Engineer: The target is the chaperone SicP, from Pseudomonadota: MNTMDMHKEYLALLGERLGLPLSFDDNRQCLLMLDEQLLLALQADDQGWTLRGLLGKVSPDRGAAFWRELLMMNLELHAQRAGALAYEPEAQALLYLERIEEPGDTAAVFERLEIFTNRQEKLSAMVRDTEQLRGK

The starting binder is a nanobody: EVQLVESGGGLVQPGGSLRLSCAASGFDLDLYSMSWVRQAPGKGLEWIGRIGVSGSTNYNPSLKSLVTISRDNSKNTLYLQMNSLRAEDTATYYCAREDRFYRGGFTIWGQGTTVTVSS

Backbone model:
Amino acid sequence: MNTMDMHKEYLALLGERLGLPLSFDDNRQCLLMLDEQLLLALQADDQGWTLRGLLGKVSPDRGAAFWRELLMMNLELHAQRAGALAYEPEAQALLYLERIEEPGDTAAVFERLEIFTNRQEKLSAMVRDTEQLRGK
Amino acid sequence: EVQLVESGGGLVQPGGSLRLSCAASGFDLDLYSMSWVRQAPGKGLEWIGRIGVSGSTNYNPSLKSLVTISRDNSKNTLYLQMNSLRAEDTATYYCAREDRFYRGGFTIWGQGTTVTVSS
Repeated sequence: MNTMDMHKEYLALLGERLGLPLSFDDNRQCLLMLDEQLLLALQADDQGWTLRGLLGKVSPDRGAAFWRELLMMNLELHAQRAGALAYEPEAQALLYLERIEEPGDTAAVFERLEIFTNRQEKLSAMVRDTEQLRGK
Repeated sequence: EVQLVESGGGLVQPGGSLRLSCAASGFDLDLYSMSWVRQAPGKGLEWIGRIGVSGSTNYNPSLKSLVTISRDNSKNTLYLQMNSLRAEDTATYYCAREDRFYRGGFTIWGQGTTVTVSS
């Protein structure tokens, strides 16, 4: 079984667990909406998966204090050996990114996804709180 | 090894208050949503409430005025504060870790701590 067949098998098992028919599209990507609010993308390649979680839309015109806060959050994420915050300017999207290299068995992949989506949820709330306080 | 250990149960008089603790080991408590559940003697499980990763809480409507869930991430510990206790609150109380990919299920939970409300 090659690596891509293994990724397809893991996605199928995830779909069974969620009660959803999941598959990769022509770009090796699967989009998910969890809890009617967490939007994320699973991107497969020959080595593993890239996870991209939407944290929110943010205007590029936010003040320097907001962007410094995000960099401080990245410092903390790095200390935890977690992923990173990133900004995609064309969509004005703030993202949380993680990489899963050589994902092992399905239990390991599912645990990594659990932690990823929990971090995505927590970071989304932190970004909203930061926007609310500083936006006044 | 991932573990949850409840403590703080015991005998309390009606109208009293009690705070239960749930110590987590083997994982970071602040990376998971957590629930409290209880089981009265001879009864099924009753969900008490939860605290999410963001700190937001949700409670069983029948218990909302009587309970408060909190956590202290520096101690990796979850708490259940119960007030105005009644005989029907006699139960074994469990904390449980919520997993998003097991809908409505809990993958990790402790052995429980027993609360007896009696005169």

Where do they meet?

Analyst: Mainly along the target helix from F110 to A125, beside a hydrophobic patch formed by target L14, L18, L34 and L113. The site carries both acidic side chains (D35, E111, E114, E121) and basic ones (R17, R119, K122). The binder reaches it with D30, L31 and Y32 in CDR1, V53 in CDR2, and D99 to Y102 in CDR3. Numbering runs sequentially along each chain, not by an antibody scheme.

All structures and effects here come from comparing computed predictions, not from measurement. Each mutant is built on and judged against the template, the best design so far.

Engineer: What does D99H+R103A, in CDR3, do?

Analyst: Predicted binding is essentially unchanged, so the template stays. Binder D99 lies against the like-charged target E114. Histidine keeps that packing without the repulsion, and both it and binder Y32 gain hydrogen bonds to target E111. However, A103 gives up arginine's faint contact with target L18, binder R100 leaves target L34, and binder F101 loses its backbone hydrogen bond to target E114. The gains and losses may cancel.

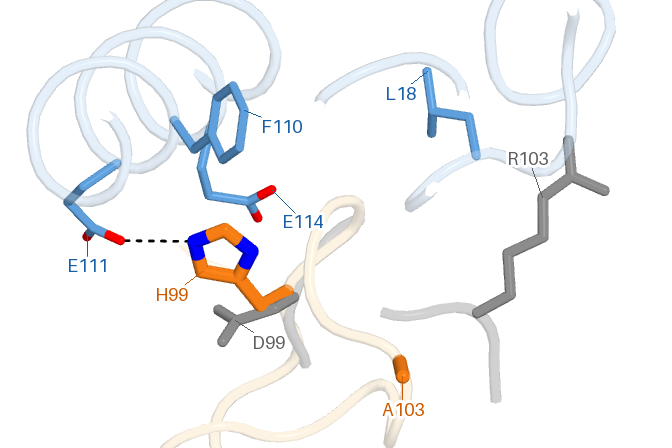
D99H+R103A near target L18, F110, E111 and E114, with old side chains in gray, new ones in orange and target residues in blue. In every panel, a dashed line is a polar contact in that particular model; the text counts only contacts that most of the models share.

Engineer: And R100S+F101Y, in the same loop?

Analyst: Predicted binding is greatly reduced. Binder R100 normally forms salt bridges with target D35 and E121 and hydrogen bonds with T117 and N118, while binder F101 rests on the hydrophobic patch. Serine is probably too short to replace arginine, and tyrosine brings a hydroxyl toward leucines. The mutant cannot be placed reliably on the target, so these are inferences from the old contacts.

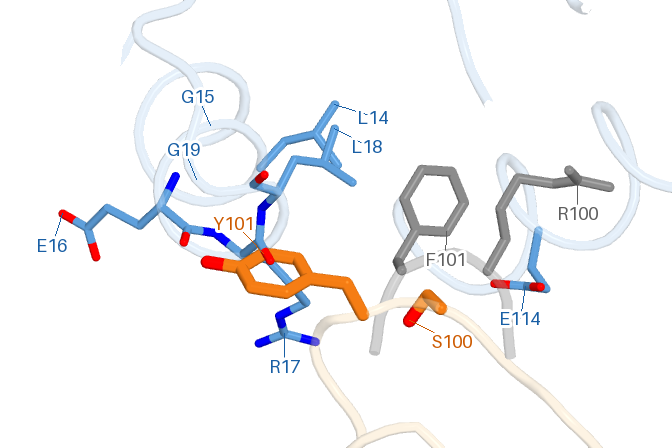
R100S+F101Y laid onto the template's pose, near target L14, R17, L18 and E114.

Engineer: How about L31Q+R103L, in CDR1 and CDR3?

Analyst: This pair sharply reduces predicted binding and leaves no dependable pose. Binder L31 lies against target R119 and makes a backbone hydrogen bond to N118. Polar glutamine may suit the hydrocarbon stem of that arginine less well. Binder R103 only grazes the target, but its substitution could also contribute.

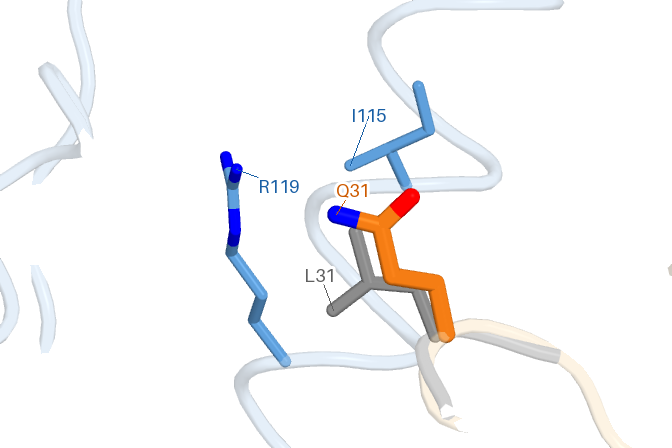
L31Q beside target I115 and R119.

Engineer: What happens with V53H+D99R, in CDR2 and CDR3?

Analyst: Predicted binding is much reduced, and the new contacts are uncertain. Binder V53 nestles against target N118, E121 and K122, where histidine may be too bulky. Arginine at binder position 99 looks complementary to target E114, but any charge benefit fails to carry this pair.

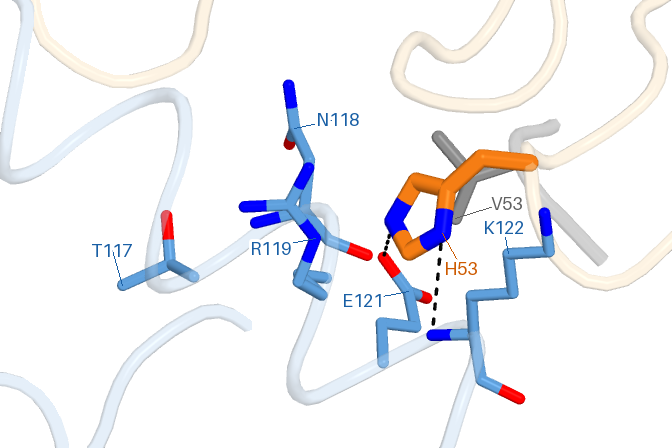
V53H with target T117, N118, R119, E121 and K122.

Engineer: What about S54N+R100G?

Analyst: There is a large reduction in predicted binding, with no trustworthy placement. Binder S54, in CDR2, only brushes target A125, so R100G is the likelier cause. Glycine removes the side chain that bridges target D35 and E121, and it may also loosen CDR3.

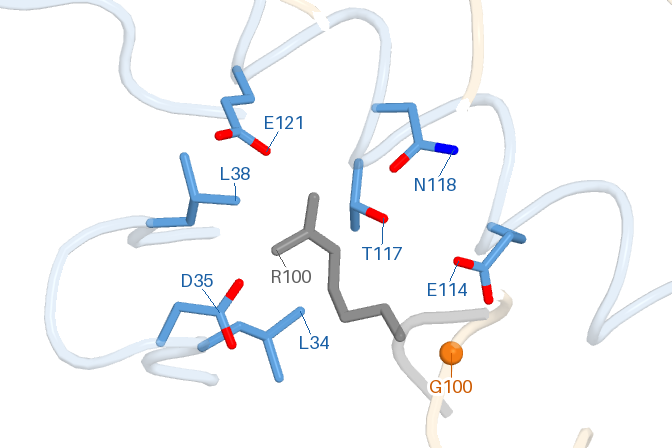
R100G laid onto the template's pose, among target L34, D35, E114, T117, N118 and E121.

Engineer: What comes of F101D+R103P?

Analyst: Predicted binding is heavily reduced, and the mutant's position on the target is unclear. The ring of binder F101 touches four target leucines and E114. Aspartate would put a negative charge on that oily surface, next to another acid, which is probably costly. Proline could also reshape CDR3, and this mutant cannot separate the two effects.

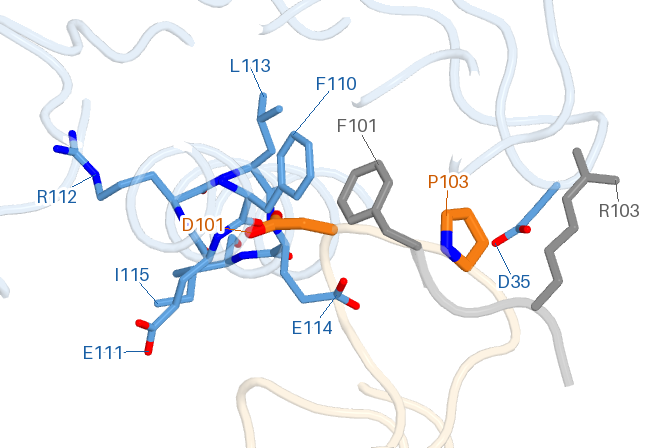
F101D+R103P laid onto the template's pose, with target D35, F110, E111, L113 and E114.

Engineer: How does D30E+R100S fare?

Analyst: Predicted binding is again strongly reduced, and the pose is unresolved. Binder D30 forms a salt bridge with target K122, and glutamate preserves that charge on a longer arm. Serine preserves neither the charge nor the reach of R100, which makes it the stronger suspect.

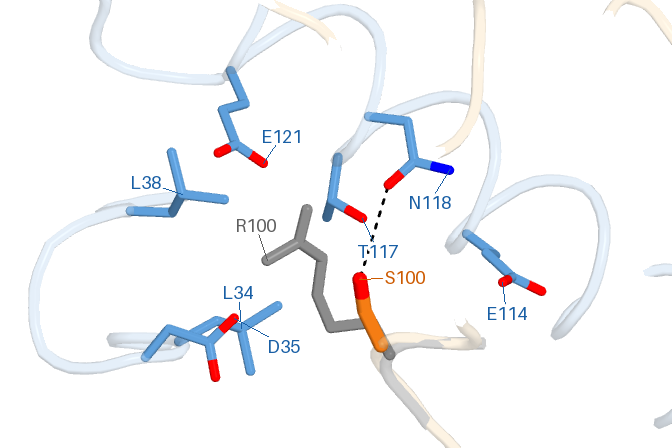
R100S with target L34, D35, E114, T117, N118 and E121.

Engineer: And V53E+R103E?

Analyst: These substitutions reduce predicted binding by a wide margin, leaving no reliable contacts to inspect. Glutamate in place of binder V53 might pair with target K122, but it would also sit near target E121. With the charge reversed at binder position 103 as well, the nanobody becomes considerably more negative, which may be unwelcome at a site rich in acids.

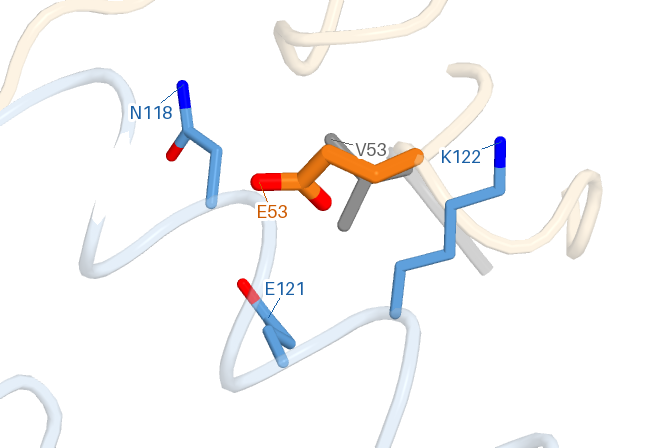
V53E beside target N118, E121 and K122.

Engineer: What does D30E+L31F do in CDR1?

Analyst: Predicted binding is greatly reduced, although one residue stays acidic and the other hydrophobic. Both grow larger, so the ring may fit poorly where binder L31 meets target R119, or the longer acid may disturb the salt bridge to target K122. The pose is too uncertain to decide.

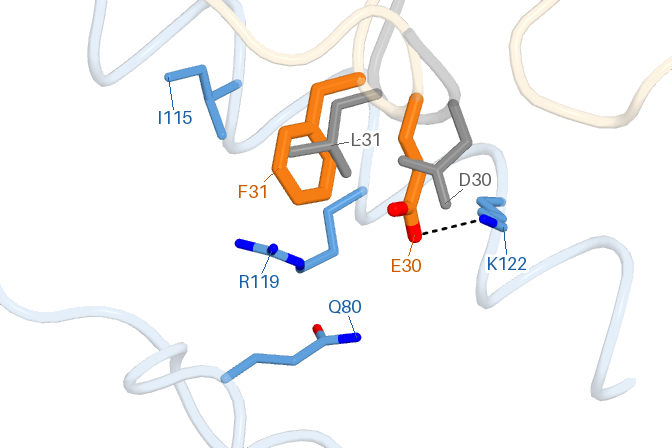
D30E+L31F with target Q80, I115, R119 and K122.

Engineer: How about V53E+Y102E?

Analyst: A steep reduction in predicted binding follows, with no settled placement. Binder Y102 lies against target R17, and glutamate could in principle pair with that arginine, but it gives up the ring's broad surface. V53E again brings an acid toward target E121. That shared substitution is a plausible cause, though it has not been isolated.

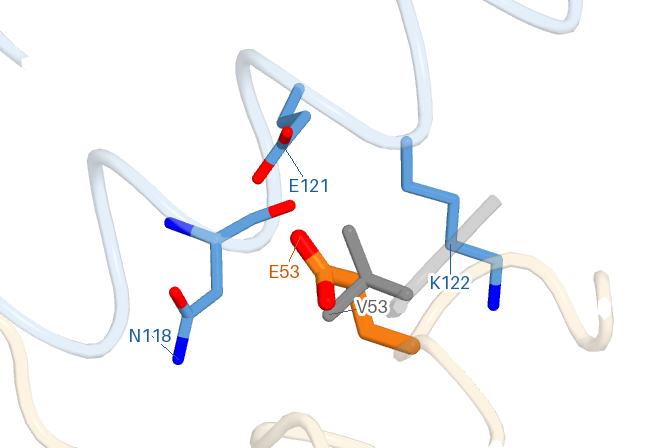
The V53E substitution of this pair, with target N118, E121 and K122.

Engineer: What happens with Y32F+R103P?

Analyst: Predicted binding is improved, and this mutant becomes the template. Binder F32 lies against target E114 as tyrosine does, only without the hydroxyl. Binder P103 grazes target R17, where arginine grazes L18, and binder F101 loses its backbone hydrogen bond to target E114. These contacts do not explain the gain. Proline may stiffen CDR3 usefully, or the less polar ring may sit more comfortably. Since proline is acceptable here, aspartate looks the likelier problem in F101D+R103P.

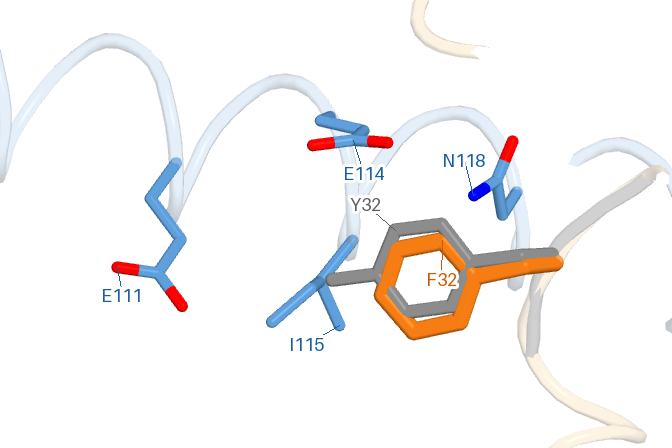
Y32F with target E111, E114, I115 and N118.

Engineer: And S54T+T107G, in CDR2 and CDR3?

Analyst: This pair improves predicted binding too, and both substitutions join the template. With its extra methyl group, binder T54 rests against target A125, which serine only brushes. Binder position 107 has no lasting target contact before or after, so any effect of glycine is probably indirect, through loop shape.

Elsewhere, binder R97 gains a salt bridge with target E111, and binder D30 a backbone hydrogen bond to target K122. On the other side of the balance, binder D99 comes close to the like-charged target E111, and binder F101 loses a contact with target T117. Neither substitution can take the credit alone.

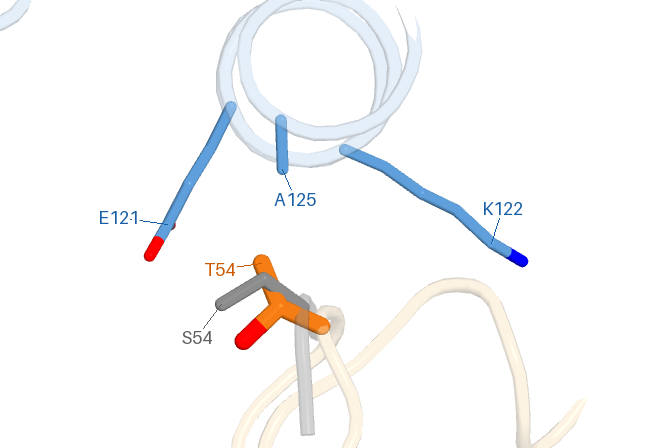
S54T beside target E121, K122 and A125.

Engineer: What about D99E+F106L, both in CDR3?

Analyst: Predicted binding is improved, making this the new template. Binder E99 remains near the negative charges of target E111 and E114, but the longer side chain packs against E114, which aspartate in the preceding template does not. Neither residue at binder position 106 touches the target consistently. Binder F101 regains its backbone hydrogen bond to target E114, while binder F32 and R100 stop packing against that residue and binder T54 loses its packing with target A125. A small resettling of the loops may be responsible, but the mixed contacts offer no clear explanation.

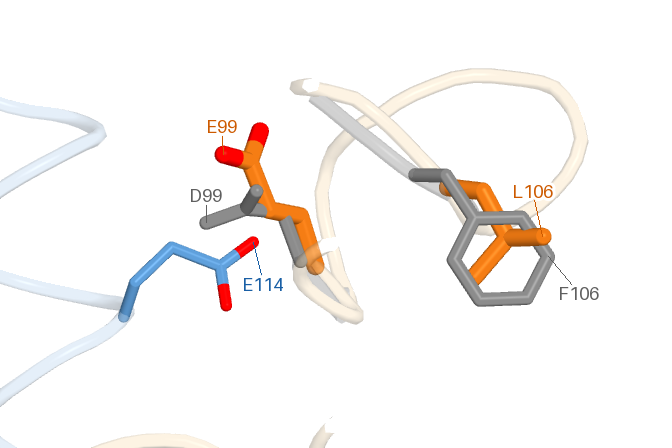
D99E+F106L with target E114.

Engineer: How does L31E+R100I fare?

Analyst: Predicted binding is severely reduced, and no credible pose emerges. Isoleucine cannot supply the salt bridges from binder R100 to target D35 and E121, or its side-chain hydrogen bonds to T117 and N118. Glutamate replaces the nonpolar binder L31 beside target R119, and any attraction there is evidently not enough to compensate.

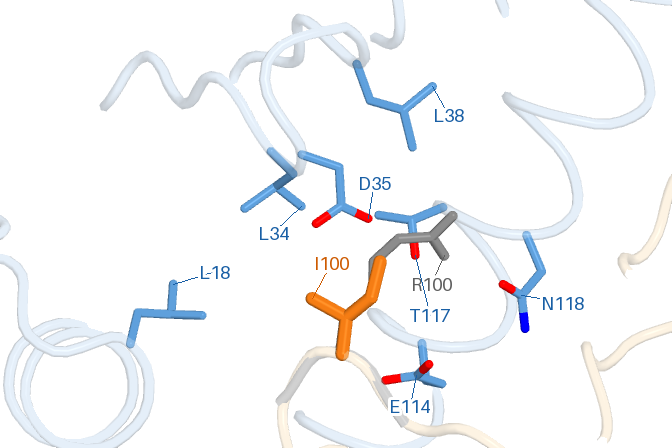
R100I among target L18, L34, D35, L38, E114, T117 and N118.

Engineer: What comes of V53E+F101H?

Analyst: It brings a large reduction in predicted binding, with the new contacts undetermined. In this template, binder F101 covers target L14, L18, L34, L113, E114 and T117, and makes backbone hydrogen bonds to R17 and E114. Histidine keeps a ring, but a smaller, more polar one that probably suits the leucines less. V53E appears in other mutants with greatly reduced predicted binding, so either substitution could be responsible.

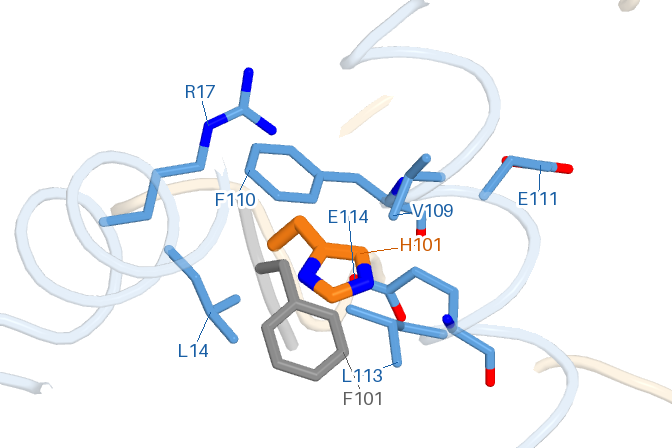
F101H laid onto the template's pose, with target L14, R17, F110, L113 and E114.

Engineer: And D30I+L31I?

Analyst: Predicted binding is about unchanged, and the template is kept. Binder I30 only skims target K122, losing the backbone hydrogen bond made by D30. Binder I31 retains the backbone hydrogen bond to target N118 and packs against I115 instead of R119. That hydrophobic contact may offset the loss, and an acid at binder position 30 appears dispensable, at least in this pairing.

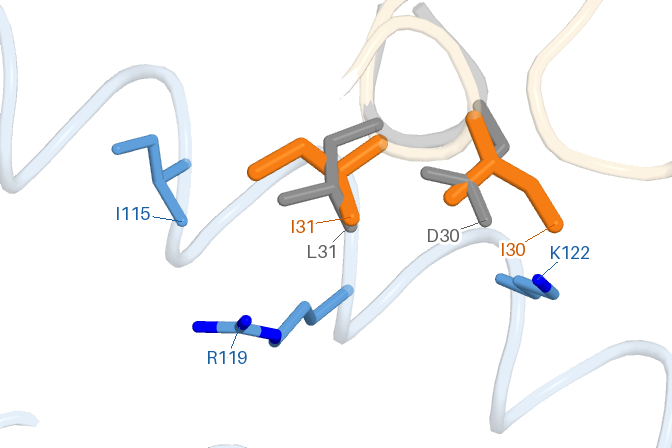
D30I+L31I with target I115, R119 and K122.

Engineer: Which design is best overall?

Analyst: The template carrying Y32F+S54T+D99E+R103P+F106L+T107G: EVQLVESGGGLVQPGGSLRLSCAASGFDLDLFSMSWVRQAPGKGLEWIGRIGVTGSTNYNPSLKSLVTISRDNSKNTLYLQMNSLRAEDTATYYCAREERFYPGGLGIWGQGTTVTVSS

Its predicted binding is greatly improved over the start, though the modelled interface is only moderately certain.

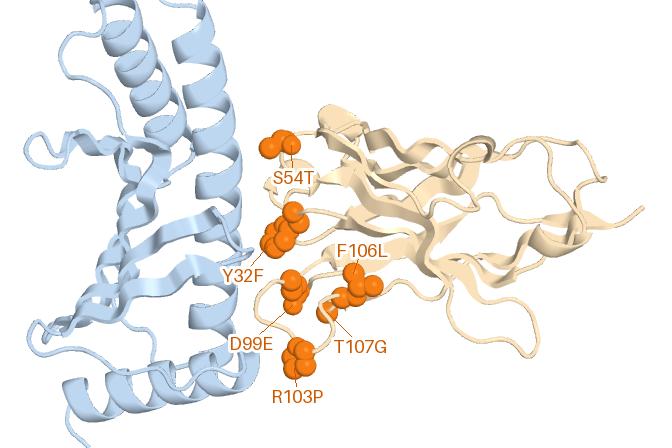
The whole final complex, with the target in pale blue, the binder in pale orange and side chains that differ from the start as orange spheres.

Engineer: So what does this target want from a binder?

Analyst: The predictions favor two anchors in CDR3: an arginine at 100 that reaches target D35, E121, T117 and N118, and a phenylalanine at 101 on the leucine patch. Around them, they favor a small nonpolar valine at 53 against the target helix, and an aliphatic leucine or isoleucine at 31. In the best design, binder F32 adds packing against target I115, and binder R97 a salt bridge to target E111.

The predicted gains come from around the anchors, in pairs: F32 with P103, T54 with G107, and E99 with L106. Charge matching alone is a poor guide, since binder E99 is accepted beside two target acids.

The predictions argue against replacing binder R100 with a short or nonpolar residue, adding polarity at 101, placing glutamate or histidine at 53, or putting a polar or aromatic side chain at 31. Every mutant carries two substitutions, so each of these preferences is an inference, firmest where the pattern recurs with different partners.